# Substitutions in an antibody against a TusA-related sulfurtransferase

An aspartate sits in a loop just past a helix of this bacterial TusA-related sulfurtransferase, an acidic spot in a site rich in lysine and arginine. Our binder is an antibody Fv facing that site. Every structure and binding effect here is predicted by computer, and none is measured.

Target: MDIKLVNRSKVKSSKKRTSKFKPLLEAIEKLKPGGQAVEVSYTNEKNINSMRTAVYQFGKQNDIKVKSRRDADNKKIYFFRDK

Starting design: VH: EVQLVESGGGLVQPGGSLRLSCAASGFPFSKKNMNWVRQAPGKGLEWVGEIEREKSGGTTHYAESVKGRFTISRDDSKNSLYLQMNSLKTEDTAVYYCARLAPGYYGDSSSEVEKVPWGQGTTVTVSS VL: DIVMTQTPLSLSVTPGQPASISCKSSQSLDDDNNNFYLNWVLQKPGQSPQRLIYEASKRDSGVPDRFSGSGSGTDFTLKISRVEAEDVGVYYCMQDDSGYTFGQGTKLEIK

In silico complex, binder last:
């Protein structure tokens, strides 16, 4: 493992990581407290973790208190805002 | 420098109205949810309400004690937050703060301000 | 509404000694993804409030490492490992899970 200290100006934006989930994040941005939820169907558990991380990061960056609940039996995850 | 400055406090009779203002500077105000918090003399902090950033619809939320009487608004072109207080009661007597209560941003961007200090507050006294 | 209860309401500490403040919520403030909806706020005498801790345990920028937050569920703790004179003031816990609610405050004094 090669570790260096570099100038902060050398660090580029991480905008590429958000393009993978762009439709999901656009839906998250439209959530209302106590309103409709975003339902996402998934095929494996790694997709859930990556998706949750992206959604929570986006929420923190944009002042959106987004929460999630997994329905493992139906392979669904819901994103929503509480009242 | 990053600042929130409240103004518009004063003495008002019960049943009266008052409009508070908060001037923001030094951070991207239009991208942030903003809050009003009050503190009655000798008492603790009480949340009054929140207005969401415009991109989230500009939705307002209020504590039950003020719902229907207080209205929060914002003018992003002026970096300003407002609290319209109607039907004031003696229990509304407090120092009113504007504040950013939402969690700070954590990422690799150097253009975002992580901490916004609370304003100095403006005093509202509701008395006969 | 989520009720926040602090103990003690008043605390007198000799400089250099530790201090501990408890905050209990009427419902859980964490979720199954390690999100914690608990904050600590300090109001020094004659000053406006300032946030110290967010997400139960994360120090805000500029907060000395003698301040530490911990807890989960309904039970949270703020600890000051070595109290200094500048630490006097009123400490509030605040939930941000559903709206915002402050605890009653804990007044920290030196002596």
């Amino acid at each position: 493992m090669d570790i260096k200290l570099v100038n902060r100006s050398k660090v580029k934006s991480s905008k590429k990581r958000t393009s993978k989930f762009k439709p999901l994040l656009e839906a998250i941005e439209k959530l209302k407290p106590g309103g409709q939820a975003v339902e996402v169907s998934y095929t494996n558990e790694k997709n859930i973790n990556s998706m949750r991380t992206a959604v929570y990061q986006f929420g923190k960056q944009n002042d959106i208190k987004v929460k999630s609940r997994r329905d493992a039996d139906n392979k669904k995850i819901y994103f929503f805002r509480d009242k | 420098e990053v600042q929130l400055v409240e103004s518009g406090g004063g003495l008002v009779q019960p049943g009266g109205s008052l409009r508070l203002s908060c001037a923001a500077s030094g951070f991207p105000f239009s991208k942030k949810n903003m809050n009003w918090v009050r503190q009655a003399p000798g008492k603790g902090l009480e949340w009054v309400g929140e207005i969401e950033r415009e991109k989230s619809g500009g939705t307002t939320h209020y504590a039950e004690s003020v719902k229907g009487r207080f209205t929060i608004s914002r003018d992003d072109s002026k970096n300003s937050l407002y609290l319209q207080m109607n039907s004031l009661k003696t229990e509304d007597t407090a120092v009113y703060y504007c504040a950013r209560l939402a969690p700070g941003y954590y990422g690799d961007s150097s253009s975002e301000v992580e901490k916004v200090p609370w304003g100095q507050g403006t005093t509202v006294t509701v008395s006969s | 509404d989520i009720v926040m209860t602090q103990t003690p309401l008043s605390l007198s500490v000799t400089p250099g000694q530790p201090a501990s403040i408890s905050c209990k919520s009427s419902q859980s403030l964490d979720d199954d993804n390690n999100n914690f909806y608990l904050n600590w706020v300090l109001q020094k005498p004659g000053q406006s409030p300032q946030r110290l801790i967010y997400e139960a345990s994360k120090r805000d920028s500029g907060v000395p490492d003698r301040f530490s937050g911990s807890g989960s569920g309904t039970d949270f703790t703020l600890k000051i490992s070595r109290v200094e004179a500048e630490d006097v003031g009123v400490y509030y816990c605040m939930q941000d899970d559903s709206g915002y609610t402050f605890g009653q405050g804990t007044k920290l004094e030196i002596k």

Numbering is sequential along each chain. Binder residues are marked VH or VL, and unmarked residues belong to the target. Each round modifies the incumbent, the best design so far, and is compared with it.

## Round 1: VH S110Q and VL E55Y

Problem: What do glutamine in CDR-H3 and tyrosine in CDR-L2 do together?

Solution: The pair ranks worse. VL E55 forms a salt bridge with K60, which neutral tyrosine cannot reproduce, while VH S110 has no stable contact. The lost charge is a plausible cause, but the substitutions come together and the variant cannot be placed reliably.

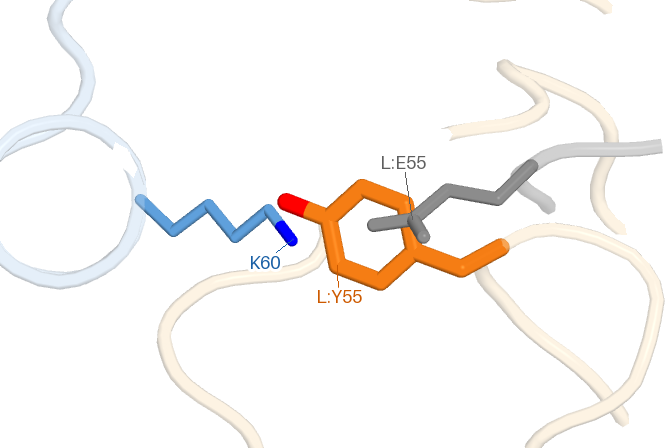
VL E55Y near K60, with the old side chain gray, the new one orange and target residues blue. Throughout, dashed lines are the polar contacts of just the one model drawn; some don't hold up in repeat predictions, and the text doesn't count them.

## Round 2: VH K32S

Problem: What happens when this CDR-H1 lysine shrinks to serine?

Solution: The modelled interaction gets weaker. The lysine only grazes D63, and the variant's pose is uncertain. A long, positive side chain may help near that aspartate even without close contact.

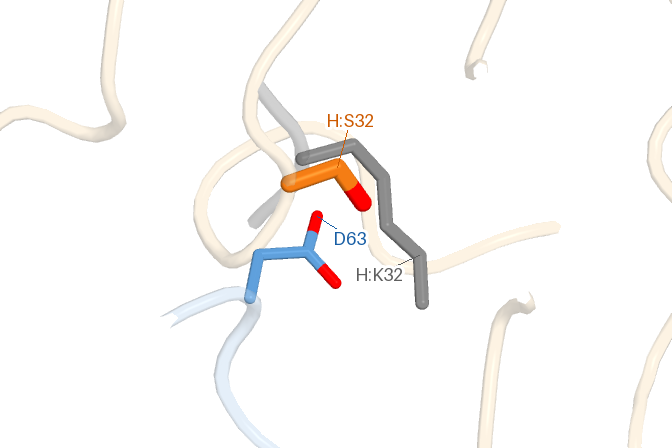
VH K32S beside D63.

## Round 3: VH S56K and VH Y105F

Problem: How does a lysine in CDR-H2 fare alongside a phenylalanine in CDR-H3?

Solution: The predicted effect is negative. VH S56 brushes the target's K32 and I64, and VH Y105 rests against Q61. Repulsion between lysines or the missing hydroxyl could matter, but neither is tested alone, and no dependable pose emerges.

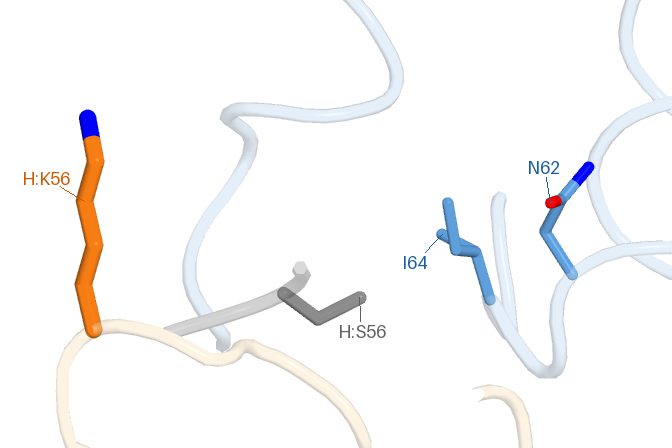
VH S56K laid onto the earlier design's pose, near N62 and I64.

## Round 4: VH N33D

Problem: Suppose this CDR-H1 amide becomes an acid. What follows?

Solution: A large predicted loss follows. The asparagine lies against D63, with hydrogen bonds involving the backbone of each residue. The new geometry is unresolved, but aspartate would give up a hydrogen-bond donor and bring like charges together.

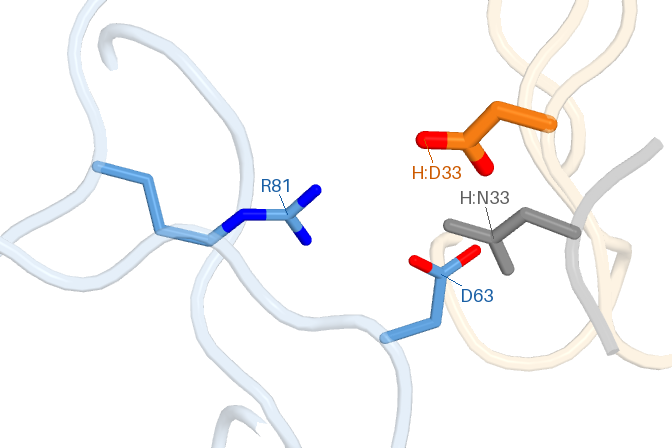
VH N33D with D63 and R81.

## Round 5: VH E52G

Problem: What comes of replacing this CDR-H2 glutamate with glycine?

Solution: The design ranks far worse and has no trustworthy pose. Glycine cannot keep the glutamate's salt bridge to R81, which probably accounts for the loss, though added backbone flexibility may contribute.

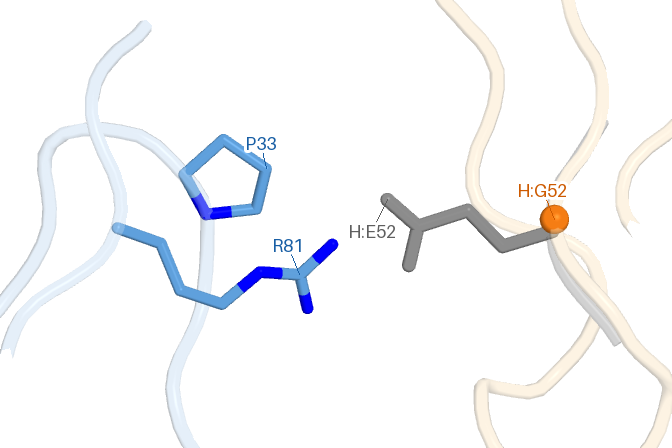
VH E52G with P33 and R81.

## Round 6: VL N33A

Problem: How does alanine compare with asparagine in CDR-L1?

Solution: Alanine ranks better and is carried forward. The asparagine hydrogen-bonds to R52, Y56 and S68 and presses against the first two, whereas alanine simply sits against Y56. Those bonds may not repay the cost of stripping water from an amide, while a methyl group suits an aromatic ring.

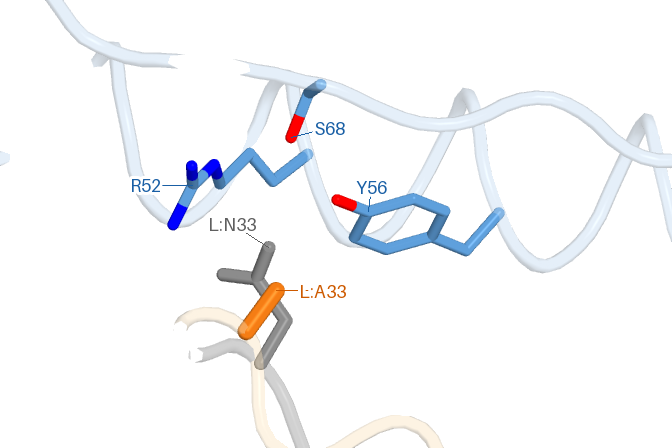
VL N33A among R52, Y56 and S68.

## Round 7: VH D108W and VL D32P

Problem: What if aspartates in CDR-H3 and CDR-L1 become tryptophan and proline?

Solution: The result is a predicted loss. VL D32 has a salt bridge to R52, which proline hardly reaches. VH D108 has no regular partner, and tryptophan only skims Q57 and Q61. The broken bridge is a likely cause, though the pairing leaves this open.

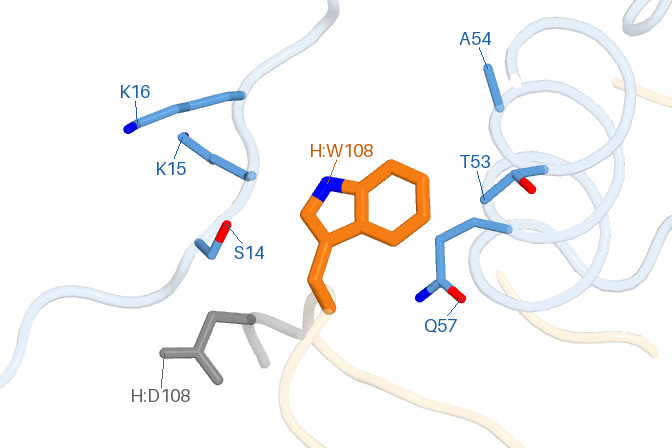
VH D108W near S14, K15, K16, T53, A54 and Q57.

## Round 8: VL G99R and VL Y100L

Problem: What do arginine and leucine do side by side in CDR-L3?

Solution: The modelled interaction gets much weaker, leaving no reliable pose. VL G99 makes a backbone hydrogen bond to K65, which VL Y100 touches lightly. Either substitution might distort the loop that presents this backbone.

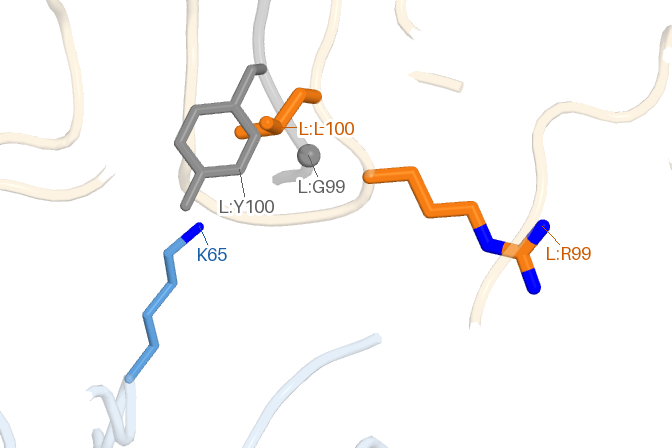
VL G99R and VL Y100L beside K65.

## Round 9: VH D108S

Problem: What happens when this CDR-H3 aspartate becomes serine?

Solution: There is a predicted gain, and the substitution joins VL N33A in the incumbent. Where aspartate has no lasting contact, serine just reaches Q57. A small, neutral group may be easier to accommodate here, but so faint a contact explains little.

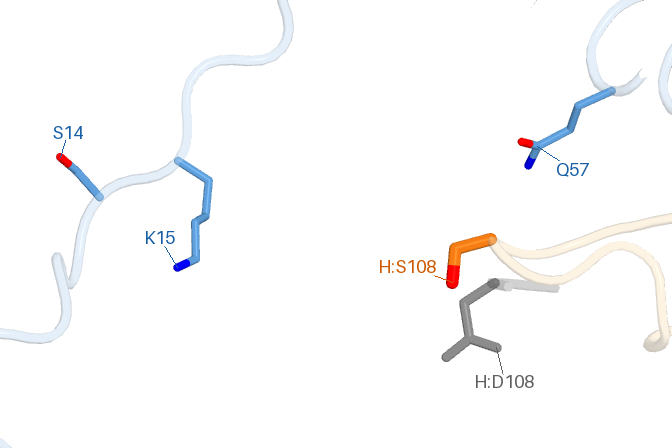
VH D108S near S14, K15 and Q57.

## Round 10: VH K55G

Problem: How does the design respond to glycine in place of this CDR-H2 lysine?

Solution: It ranks about the same, so the incumbent stays. Lysine lies along E29 and forms a salt bridge with it, while glycine makes no consistent contact. Perhaps the bridge is dispensable because VH R53 also pairs with E29.

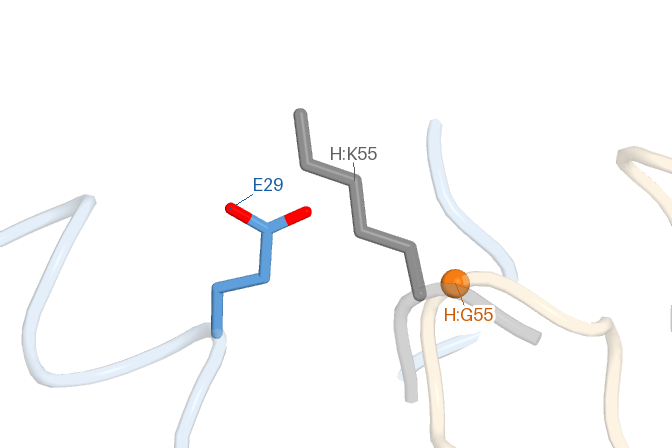
VH K55G beside E29.

## Round 11: VH R100F and VL S98R

Problem: What if CDR-H3 trades an arginine for phenylalanine while CDR-L3 acquires an arginine?

Solution: The combination ranks worse. The VH R100 salt bridge to D63 dwindles to a glancing contact. VL S98 only brushes K83, whereas its replacement lies against D82 in a salt bridge. VH H61 and VL D96 gain packing with P33 and K65 respectively, but VL D97 now nears the like-charged D82. That repulsion and the lost bridge may outweigh the additions.

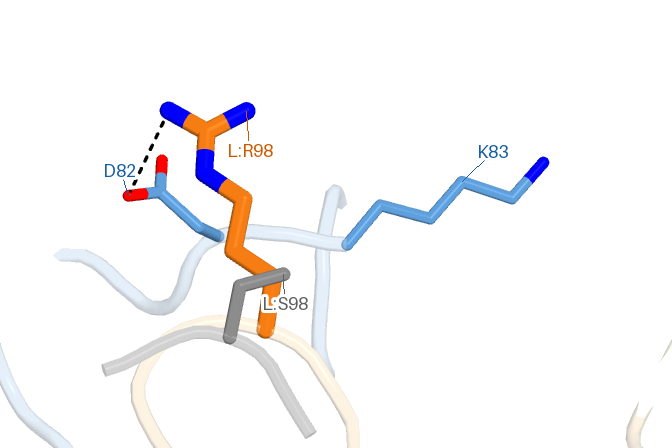
VL S98R with D82 and K83.

## Round 12: VH N33S

Problem: How does serine fare in place of the CDR-H1 asparagine?

Solution: The predicted effect is strongly negative. Serine still nestles against D63 and keeps its own backbone hydrogen bond, but the bond to the backbone of D63 gives way to one with the side chain. Together with round 4, this suggests that the amide's particular reach and bonding pattern matter.

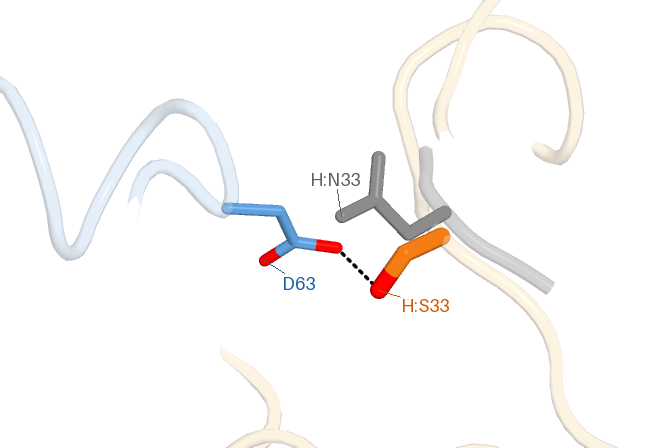
VH N33S beside D63.

## Round 13: VL D96S

Problem: What does removing this negative charge from CDR-L3 do?

Solution: The modelled interaction is essentially unchanged, and the incumbent stands. Both residues hydrogen-bond to K65 through their backbone, which probably explains the tolerance.

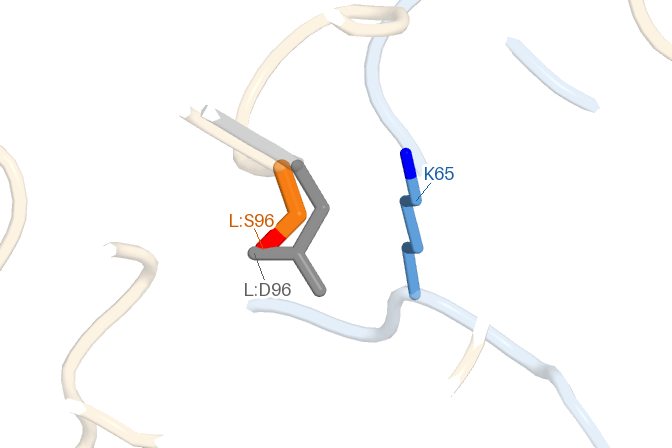
VL D96S beside K65.

## Round 14: VH R53N

Problem: What follows when this CDR-H2 arginine becomes asparagine?

Solution: The variant ranks far worse. Arginine forms a salt bridge with E29 and both packs against and hydrogen-bonds to N62. Asparagine retains only the bond to the N62 backbone. The pose shifts, and new contacts from VH K55 to N62 and VH S56 to R81 apparently cannot replace arginine's reach and charge.

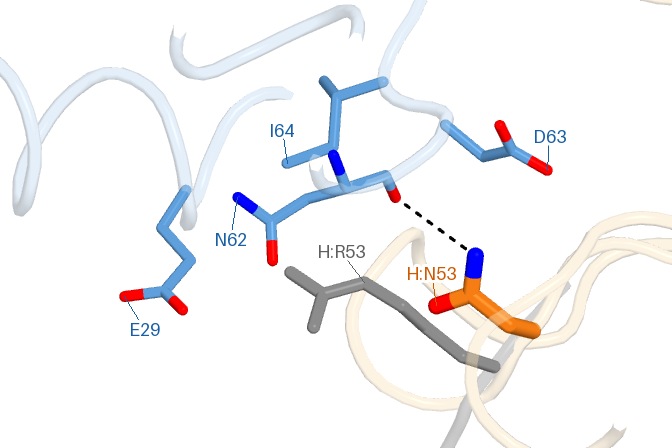
VH R53N with E29, N62, D63 and I64.

## Round 15: VL Y100G

Problem: What is the effect of exchanging this CDR-L3 tyrosine for glycine?

Solution: The predicted loss is large. Tyrosine merely grazes K65, and glycine has no stable contact, so direct contacts offer little explanation. Elsewhere, VH K32 gains a hydrogen bond to the Q61 backbone and VH R100 loses its bridge to D63. The ring may support the arrangement of the binding loops.

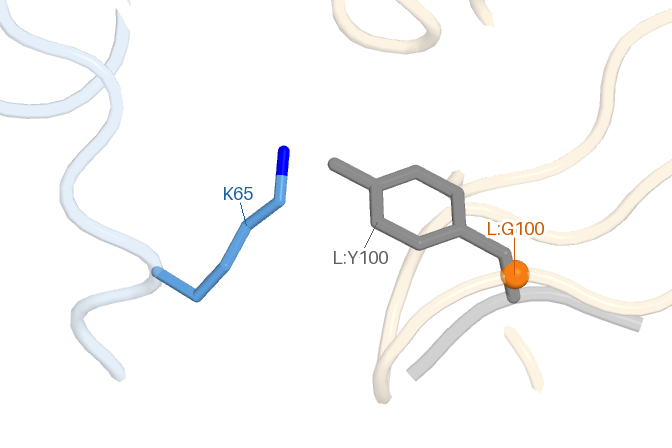
VL Y100G beside K65.

## Round 16: VH K32R and VH G58Y

Problem: What do arginine in CDR-H1 and tyrosine in CDR-H2 do together?

Solution: The modelled interaction gets stronger, and both are kept. Where lysine only grazes D63, arginine forms a salt bridge with it and hydrogen-bonds to the Q61 backbone, while VH R100 loses its own bridge to D63. Neither VH G58 nor VH Y58 holds a target contact. Arginine offers the visible explanation, but its contribution is not isolated.

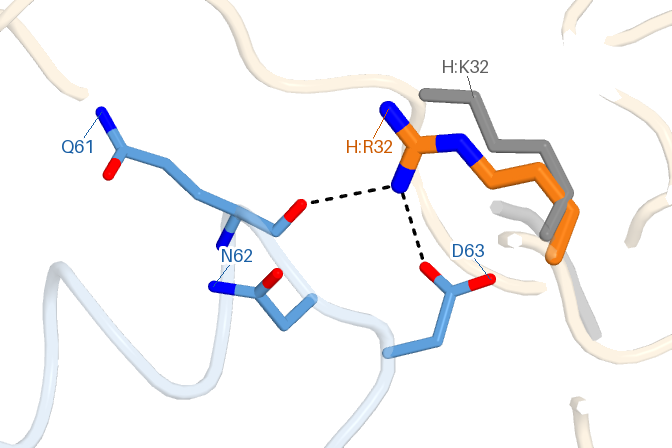
VH K32R with Q61, N62 and D63.

## The design with VH K32R, VH G58Y, VH D108S and VL N33A

The best design overall is: VH: EVQLVESGGGLVQPGGSLRLSCAASGFPFSKRNMNWVRQAPGKGLEWVGEIEREKSGYTTHYAESVKGRFTISRDDSKNSLYLQMNSLKTEDTAVYYCARLAPGYYGSSSSEVEKVPWGQGTTVTVSS VL: DIVMTQTPLSLSVTPGQPASISCKSSQSLDDDANNFYLNWVLQKPGQSPQRLIYEASKRDSGVPDRFSGSGSGTDFTLKISRVEAEDVGVYYCMQDDSGYTFGQGTKLEIK

It ranks far better than the start, and its interface is predicted with moderate confidence.

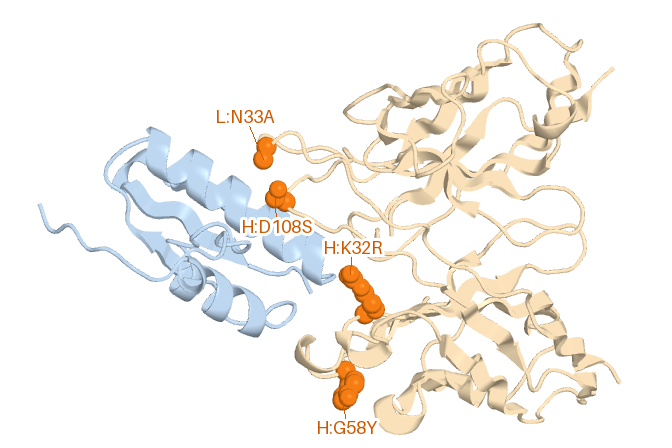
The final complex, with the target pale blue, the binder pale orange and side chains that differ from the start as orange spheres.

## What does this target want from a binder?

The predictions favor a precise polar fit around D63 and its neighbours: asparagine at VH 33 for D63, glutamate at VH 52 for R81, and arginine at VH 53 for E29 and N62. At VH 32 they favor a long, positive side chain, with arginine tested only alongside VH Y58.

Along the helix, small residues are favored, with alanine at VL 33 against Y56 and serine at VH 108 near Q57. The acids VL D32, VL E55 and VL D97 meet R52, K60 and K67 respectively, though none is tested alone.

The predictions argue against an acid or serine at VH 33, against trimming VH E52 or VH R53, and against removing the VL Y100 ring, however slight its contact. They tolerate losing the charge of VH K55 or VL D96.